The target is a type II toxin-antitoxin system RelE/ParE family toxin from Rickettsia: MIYITKWIIKFINNAAEKEVQKLTYDLQADFLHLCELLIEFSPHNVGMPHTRNIEDKLWELRLHGKDNIARSIYYLAMDKKIVILHTFIKKTEKTLKTAILIAKTRLKKGFNEKL

The starting design is a helical minibinder of 92 residues: DDDDDDDDEDGALRYANGLYRLARRIFRRARRLARALGDYDELEREVDRVLRRYDRRFRRAKRRGDVPALIRIGREMLREAHRLFDEVERLR

Computed backbone of the complex, before any changes:
């Protein structure tokens, strides 16, 4: 019997998980809804307006709440793991540049700690 | 003007249900992996036992309409699902 392995959502660390938990409940619900889309359809079959490629395997989830817009930066790892790196309220364009740096730093650090 | 989560009960319930669904997916993935490994029947049974315990806890909280408890249970459930999946994956 052949079965298709589905993608799995993971947080890179506790801080990344707590960032989602600090969002308003509607944004947290949207985060989980979009995660379900990534799992159900595979990340490469989900695109705008839900996700956007930043570079290479680094992507953003585009979260919309009643009063706020948020972003969740994630990485598509080789073992069908969707690794949530950093989640933040989107206020400005400068916010995105800083957020990408945070996400990349966490990715590098998480790699080292697993080794 | 505090960001009081009690102001969005519909969002809180959707979030709790989302946590529950995601956690169950991860538990089931861990159980399938343990089964595929072949020599870890006790670990497979533990994954299933923990999942069933969370199912009962979540169901009871839902019957009470206790949304704060649903979120607390859902968050704990997701953490445990990840822990058990990582444990099984290390054996692969």
């Amino acid at each position: 019997m052949i079965y298709i392995t589905k993608w799995i959502i993971k947080f890179i660390n506790n801080a990344a998980e707590k960032e989602v938990q600090k969002l308003t409940y509607d944004l947290q619900a949207d985060f989980l809804h979009l995660c379900e889309l990534l799992i159900e359809f595979s990340p490469h079959n989900v695109g705008m307006p839900h996700t956007r490629n930043i570079e290479d395997k680094l992507w953003e989830l585009r979260l919309h709440g009643k009063d706020n817009i948020a972003r969740s930066i994630y990485y598509l790892a080789m073992d069908k793991k969707i690794v949530i790196l950093h989640t933040f309220i989107k206020k400005t364009e400068k916010t995105l540049k800083t957020a990408i740096l945070i996400a990349k730093t966490r990715l590098k650090k998480g790699f080292n700690e697993k080794l | 003007d505090d960001d009081d989560d009690d102001d969005d009960e519909d969002g809180a319930l959707r979030y709790a249900n989302g946590l529950y669904r995601l956690a169950r997916r991860i538990f089931r993935r861990a159980r399938r992996l343990a089964r595929a490994l072949g020599d870890y029947d006790e670990l497979e049974r533990e994954v299933d036992r923990v999942l069933r315990r969370y199912d009962r806890r979540f169901r009871r909280a839902k019957r009470r309409g206790d949304v704060p408890a649903l979120i607390r249970i859902g968050r704990e459930m997701l953490r445990e699902a990840h822990r058990l999946f990582d444990e099984v994956e290390r054996l692969r």

The binder's first and third helices face a site with two parts. One is helical, running from target E17 through Y25 and L32 to I39. The other includes the strand from I8 to F11, the loop before it, and nearby D79 and K81. All structures and binding changes here are computed, and none is measured.

Each mutant is built on the current lead, initially the starting design. Replacements are always in the binder.

Binder A12, in the first helix, rests against target Y25. Would A12Y be predicted to bind weaker than the current lead, or stronger? Much weaker, most likely. The model cannot place the mutant reliably, perhaps because a second aromatic ring has no room beside Y25.

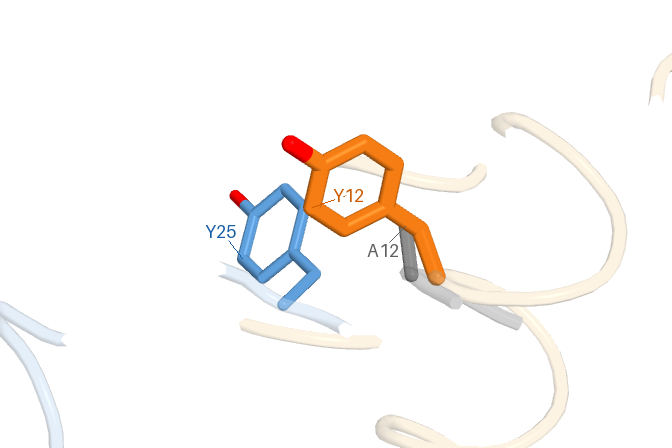
A12Y near target Y25, laid onto the earlier pose, with the old side chain gray, the new one orange and target residues blue. Only one of the repeated predictions is pictured each time, with dashes for its possible hydrogen bonds; the text counts only contacts that most of the models share.

Binder E89, in the third helix, forms a salt bridge with target K81 but lies near the like-charged D79. Would ordering E89R give a better predicted binder? No, a worse one. The arginine pairs with target D79, hydrogen-bonds to the backbone at K6 and D79, and touches K6 and I8. However, the K81 bridge goes and the binder shifts, gaining contact with target E36 while losing first-helix contacts with A29, I8 and K6. Those losses seem to outweigh the gains.

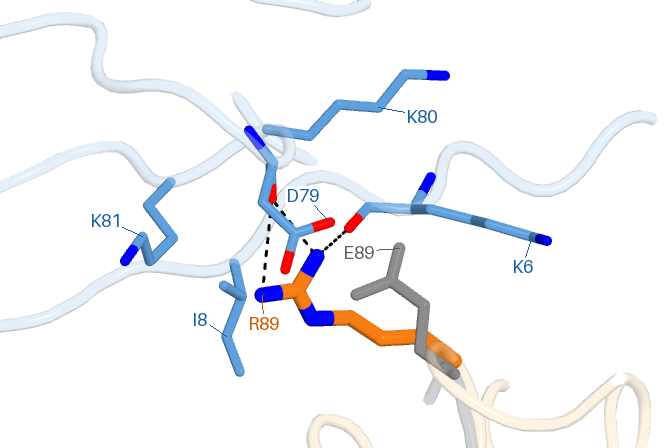
E89R with target K6, I8, D79 and K81, the old binder laid onto the new pose.

Binder R14, in the first helix, leans on target A29. Is R14M a predicted gain, loss or wash? A large loss. Methionine still reaches A29, but the binder moves. Its I26 leaves target I8, its R75 leaves Q21, and its R92 approaches the like-charged K6. The local contacts do not explain the shift.

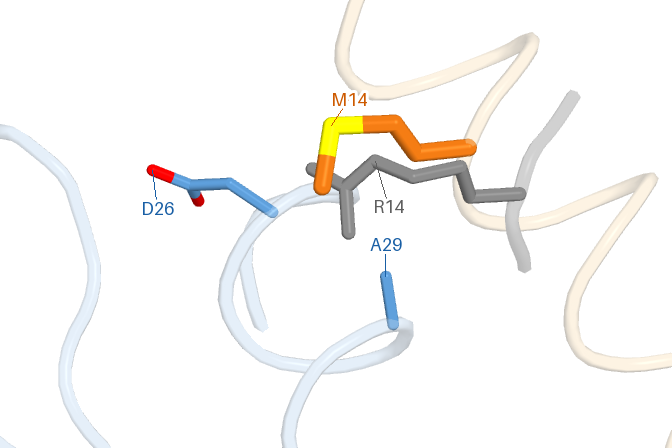
R14M beside target D26 and A29.

Binder R29, further along that helix, hydrogen-bonds to the backbone of target K6. If the binder carried R29V, would its predicted binding get stronger? Yes, it would. Valine gives up the hydrogen bond and settles against target I8, while binder R32 loses contact with target Y3. A compact nonpolar group probably suits the exposed isoleucine better than a long, charged one. This mutant becomes the current lead.

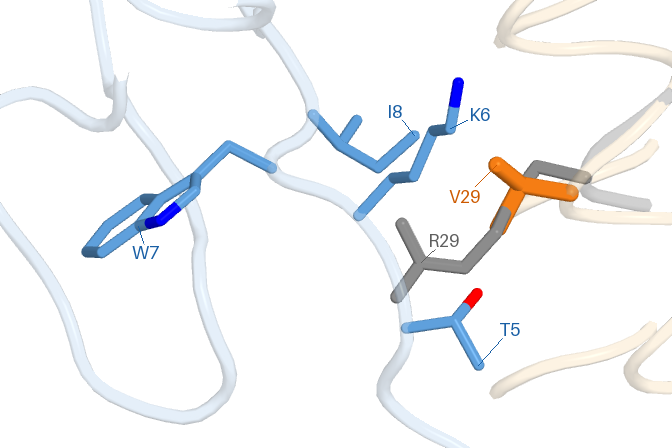
R29V beside target T5, K6, W7 and I8.

Binder R75, in the third helix, lies against target Q21. Is R75W worth synthesizing for tighter binding? No, it is predicted to bind far worse. Tryptophan spreads over target F11, E17, V20 and Q21, and binder R25 gains contacts, though binder R14 leaves target A29. More contact does not guarantee a better fit: the rigid ring may sit poorly against polar E17 and Q21.

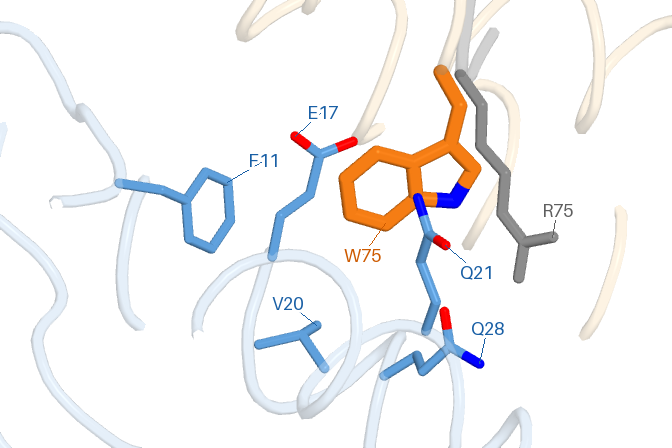
R75W among target F11, E17, V20 and Q21.

Consider A12M, Y15F, D86Q and R92F together. Binder A12 meets target Y25, while Y15 covers Y25, Q28, A29 and L32 and hydrogen-bonds to Q28. D86 pairs with target K10, and the terminal R92 grazes I4 and D79. Would modelled binding be weaker or stronger? Much weaker, with no dependable binding arrangement. Crowding at position 12 or loss of the K10 salt bridge could contribute, but the effects cannot be separated.

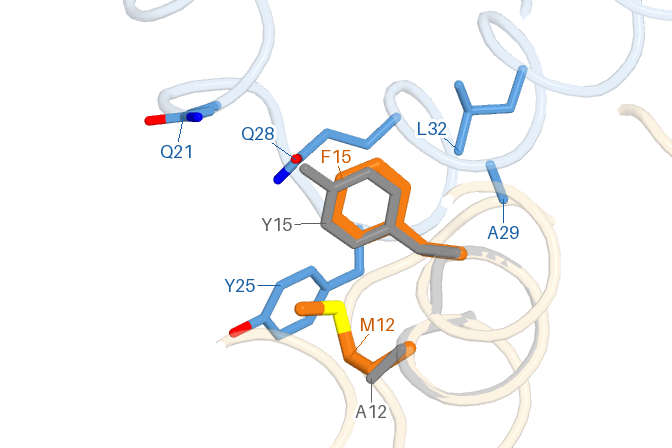
Y15F and A12M near target Y25, Q28, A29 and L32, laid onto the earlier pose.

Another mutant combines L19F, R75H, D86S and E89D. Binder L19 touches target L32 and R75 touches Q21, while D86 and E89 pair with K10 and K81. Would ordering it give a better predicted binder? No, a far worse one, whose position on the target is uncertain. Serine cannot form a salt bridge, and aspartate has less reach than glutamate, so both lysine pairings may suffer.

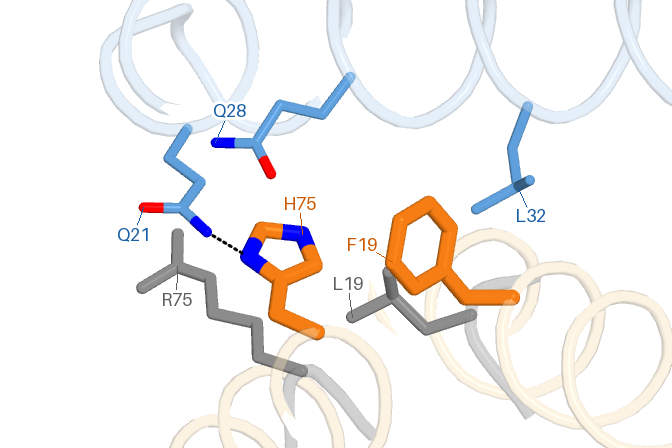
R75H and L19F with target Q21, Q28 and L32.

Now take G11A, Y15A, R25H and R92Q. Binder G11 only brushes target Y25 and A29, whereas Y15 spans Y25 to L32 and hydrogen-bonds to Q28. R25 touches target I39 near the like-charged K6, and R92 grazes I4 and D79. Is this a predicted gain, loss or wash? A gain, and the mutant becomes the current lead.

A11 now rests on target Y25 and D26, and A15 on A29. H25 touches K6 and I39 and hydrogen-bonds to the W7 backbone, while Q92 skims M1 and I2. Elsewhere, binder D4 pairs with target K66, R21 lies closer against E36, and F85 touches K81. Alanines may let the helices nestle together, and a mostly neutral histidine should ease repulsion from K6, but the credit belongs to the set.

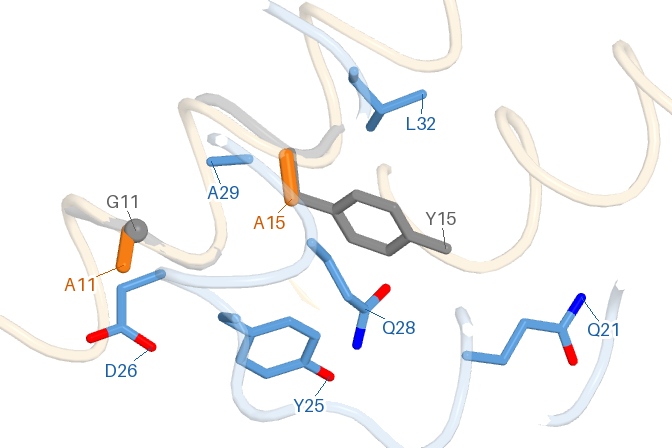
Y15A and G11A facing target Y25, D26, Q28, A29 and L32.

A11F, A12I, L22I and A36I all fall in the first helix. Binder A11 and A12 sit against target Y25, L22 touches I9, and A36 has no lasting partner. With these replacements, would predicted binding get stronger? No, it would weaken sharply, and the model finds no convincing complex. Enlarging both alanines beside Y25 is a plausible cause, though it is not isolated.

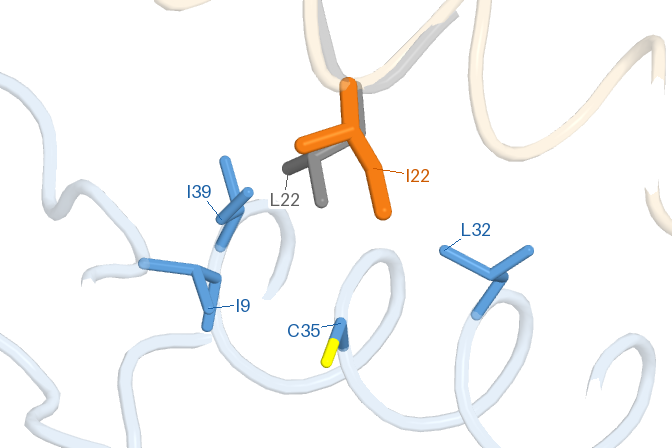
L22I near target I9, L32, C35 and I39, laid onto the earlier pose.

Binder R21 pairs with target E36 and E89 with K81, while L78 skims F11 and E17, and R79 skims E17 and Q21. Is a mutant with R21N, L78F, R79A and E89Y worth synthesizing? No, its computed binding is far worse and its placement unreliable. It removes the charges behind salt bridges on both helices, which may be the cost.

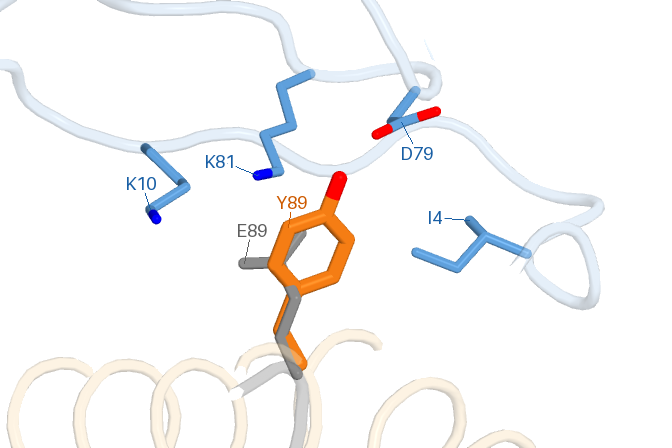
E89Y near target I4, K10, D79 and K81, laid onto the earlier pose.

Take A12E, L22F, R75Q and E89L. Binder A12 touches target Y25, L22 touches I9, and E89 pairs with K81. In the current lead, R75 lies against Q21 and hydrogen-bonds to its backbone and to Q28. Would this mutant be expected to bind weaker or stronger? Much weaker, with no trustworthy structure to inspect. Added bulk at positions 12 and 22 and the lost charge at 89 are all possible causes.

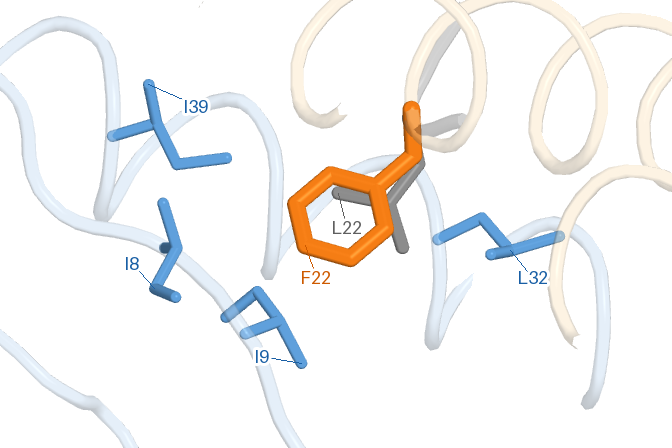
L22F near target I8, I9, L32 and I39, laid onto the earlier pose.

R21K, L33V, R79S and E89I come together. Binder R21 and E89 form salt bridges with target E36 and K81, L33 touches I4, and R79 lightly meets E17 and Q21. Would ordering this mutant give a better predicted binder? No, a far worse one that the model cannot dock with confidence. Lysine keeps the charge at 21, but valine may fall short of I4, and isoleucine cannot pair with K81.

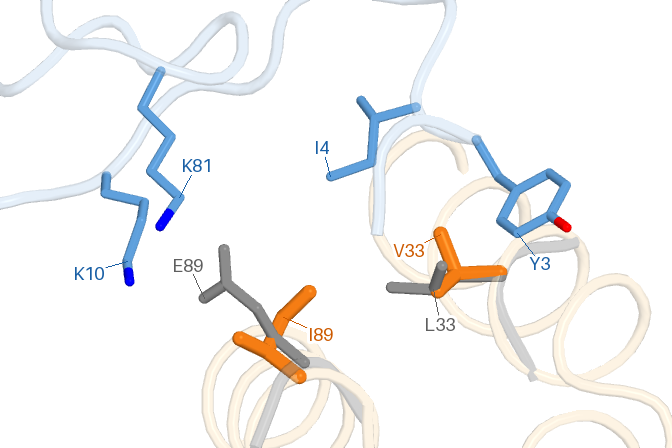
E89I and L33V near target Y3, I4, K10 and K81, laid onto the earlier pose.

Binder D4 pairs with target K66 and D86 with K10, while A15 rests on A29 and Q92 skims M1 and I2. Do D4E, A15F, D86W and Q92W make a predicted gain, loss or wash? A large loss, with no clear binding position. The large rings may be hard to accommodate, and tryptophan at 86 gives up the salt bridge. Size at 15 is not a sure explanation, since earlier leads carry tyrosine there.

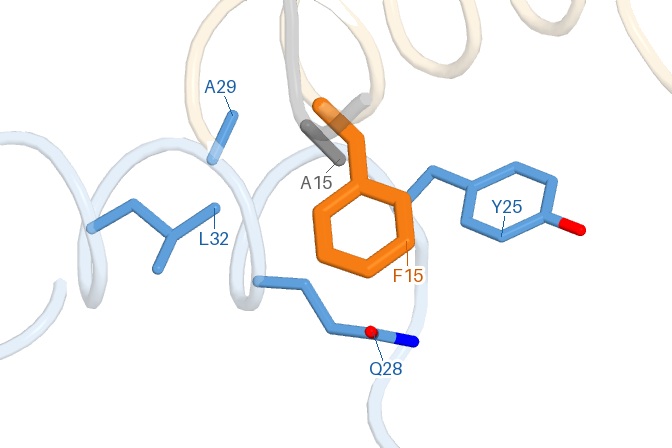
A15F with target Y25, Q28, A29 and L32.

Binder F85, in the third helix, lies against target I4, I8 and K81. If the binder carried F85M, would modelled binding get stronger? No, it would weaken greatly. Methionine keeps no consistent contact, and binder H82 stops leaning on target K10. The flat ring probably fills this patch in a way that a flexible chain does not.

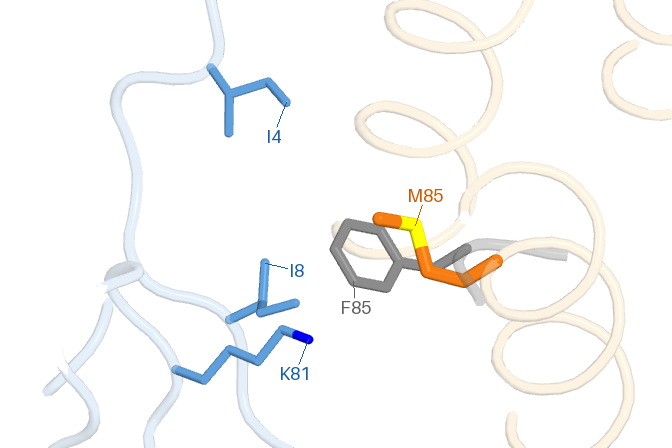
F85M beside target I4, I8 and K81.

Binder E89 still pairs with target K81 near D79, but the current lead has changed since E89R was first tried. Is E89R worth synthesizing in this setting? No, it is predicted to bind far worse, and this time its placement is unresolved. Trading attraction to K81 for a like charge is a plausible reason in both settings.

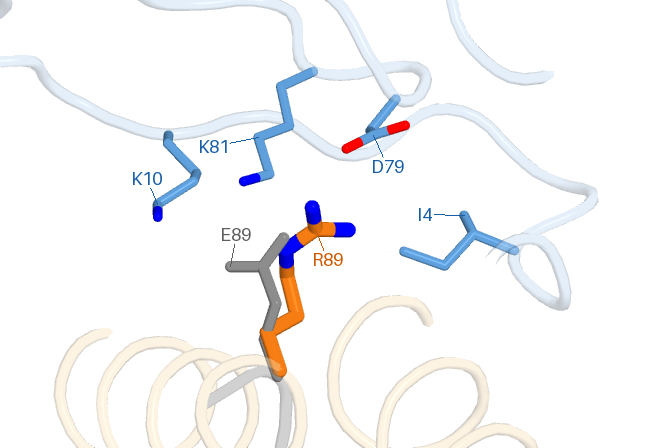
E89R near target I4, K10, D79 and K81, laid onto the earlier pose.

Consider A11L, A15I, I71N and R79P. Binder A11 meets target Y25 and D26, A15 meets A29, I71 lies against Y25, and R79 grazes E17 and Q21. Would predicted binding be weaker or stronger? Much weaker, and no reliable complex emerges. Larger side chains may crowd the target helix, asparagine removes a nonpolar partner for Y25, and proline tends to disrupt helices.

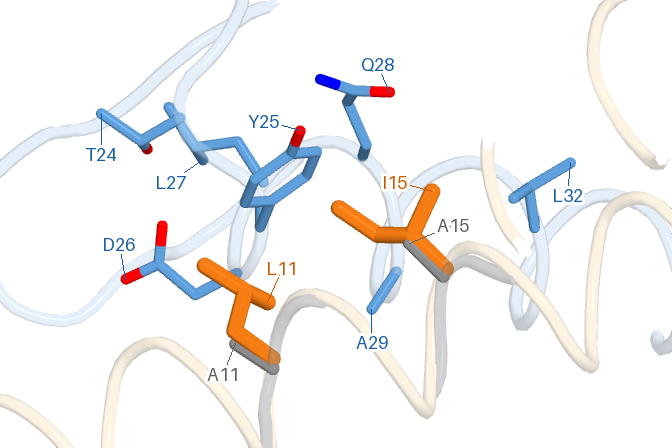
A11L and A15I near target Y25, D26, Q28 and A29, laid onto the earlier pose.

R14H, A36E, L78Y and F85D form another set. Binder R14 skims target D26 and A29, A36 has no regular contact, L78 skims F11 and E17, and F85 covers I4, I8 and K81. Would ordering it give a better predicted binder? No, a worse one.

Y78 touches target F11 and hydrogen-bonds to the I9 backbone, and binder A15 gains contact with Q28. But D85 only brushes I8 and K81, and binder R75 loses its bond to Q28. H14 grazes A29, and E36 in the binder finds no partner. Losing the ring at 85 is a likely cost. The drop is smaller than with F85M, so the tyrosine may partly compensate.

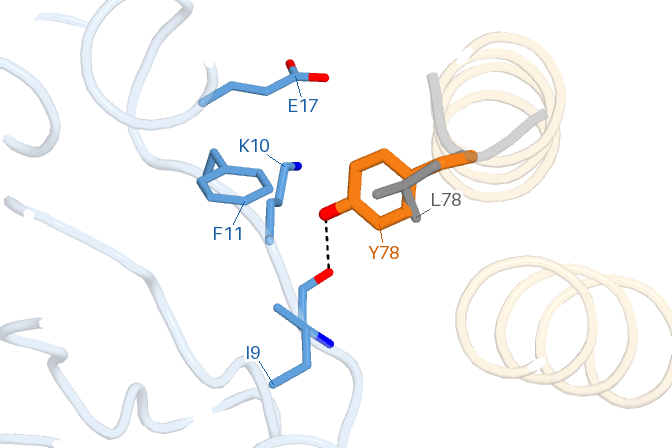
L78Y beside target I9, K10, F11 and E17.

Binder R75 rests on target Q21, with hydrogen bonds to its backbone and to Q28. Is R75Q alone a predicted gain, loss or wash? A wash, so the current lead stays. Glutamine keeps the contact with Q21 without those bonds, suggesting that a flexible polar side chain is enough. It also suggests that the earlier mutant containing R75Q suffered mainly from its other replacements.

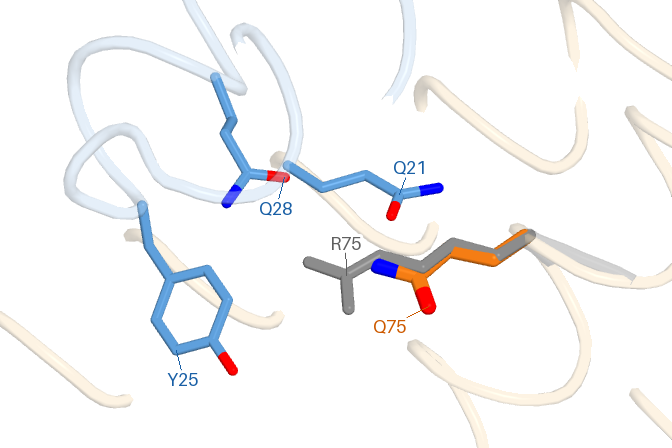
R75Q with target Q21, Y25 and Q28.

The best design overall carries G11A, Y15A, R25H, R29V and R92Q, and has a confidently modelled interface and better predicted binding than the start: DDDDDDDDEDAALRAANGLYRLARHIFRVARRLARALGDYDELEREVDRVLRRYDRRFRRAKRRGDVPALIRIGREMLREAHRLFDEVERLQ

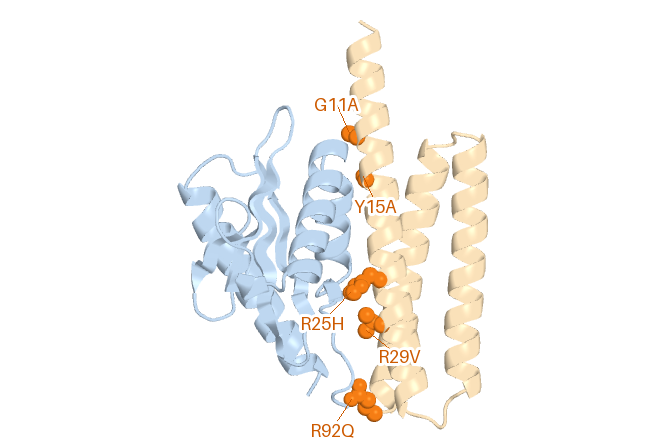
The whole final complex, with the target pale blue, the binder pale orange and side chains that differ from the start as orange spheres.

Against the target helix bearing Y25 and A29, the predictions favor small side chains: alanine at binder positions 11, 12 and 15, with the clearest evidence at 12. Around target I4 and I8, they favor nonpolar cover, especially valine at 29 and the phenylalanine ring at 85. Binder L19, L22, I26, L33 and I71 supply further nonpolar contacts, though none is tested alone. Binder H25 and H82 hydrogen-bond to the target backbone at W7 and I9, and position 75 accepts arginine or glutamine beside Q21.

The favored design also matches the target's charges, with binder D4 and D7 facing K66, R21 facing E36, D86 facing K10 and E89 facing K81. Of these, only E89 is tested alone. The predictions argue against reversing its charge, adding bulk at 12, placing tryptophan at 75, or putting methionine in place of R14 or F85.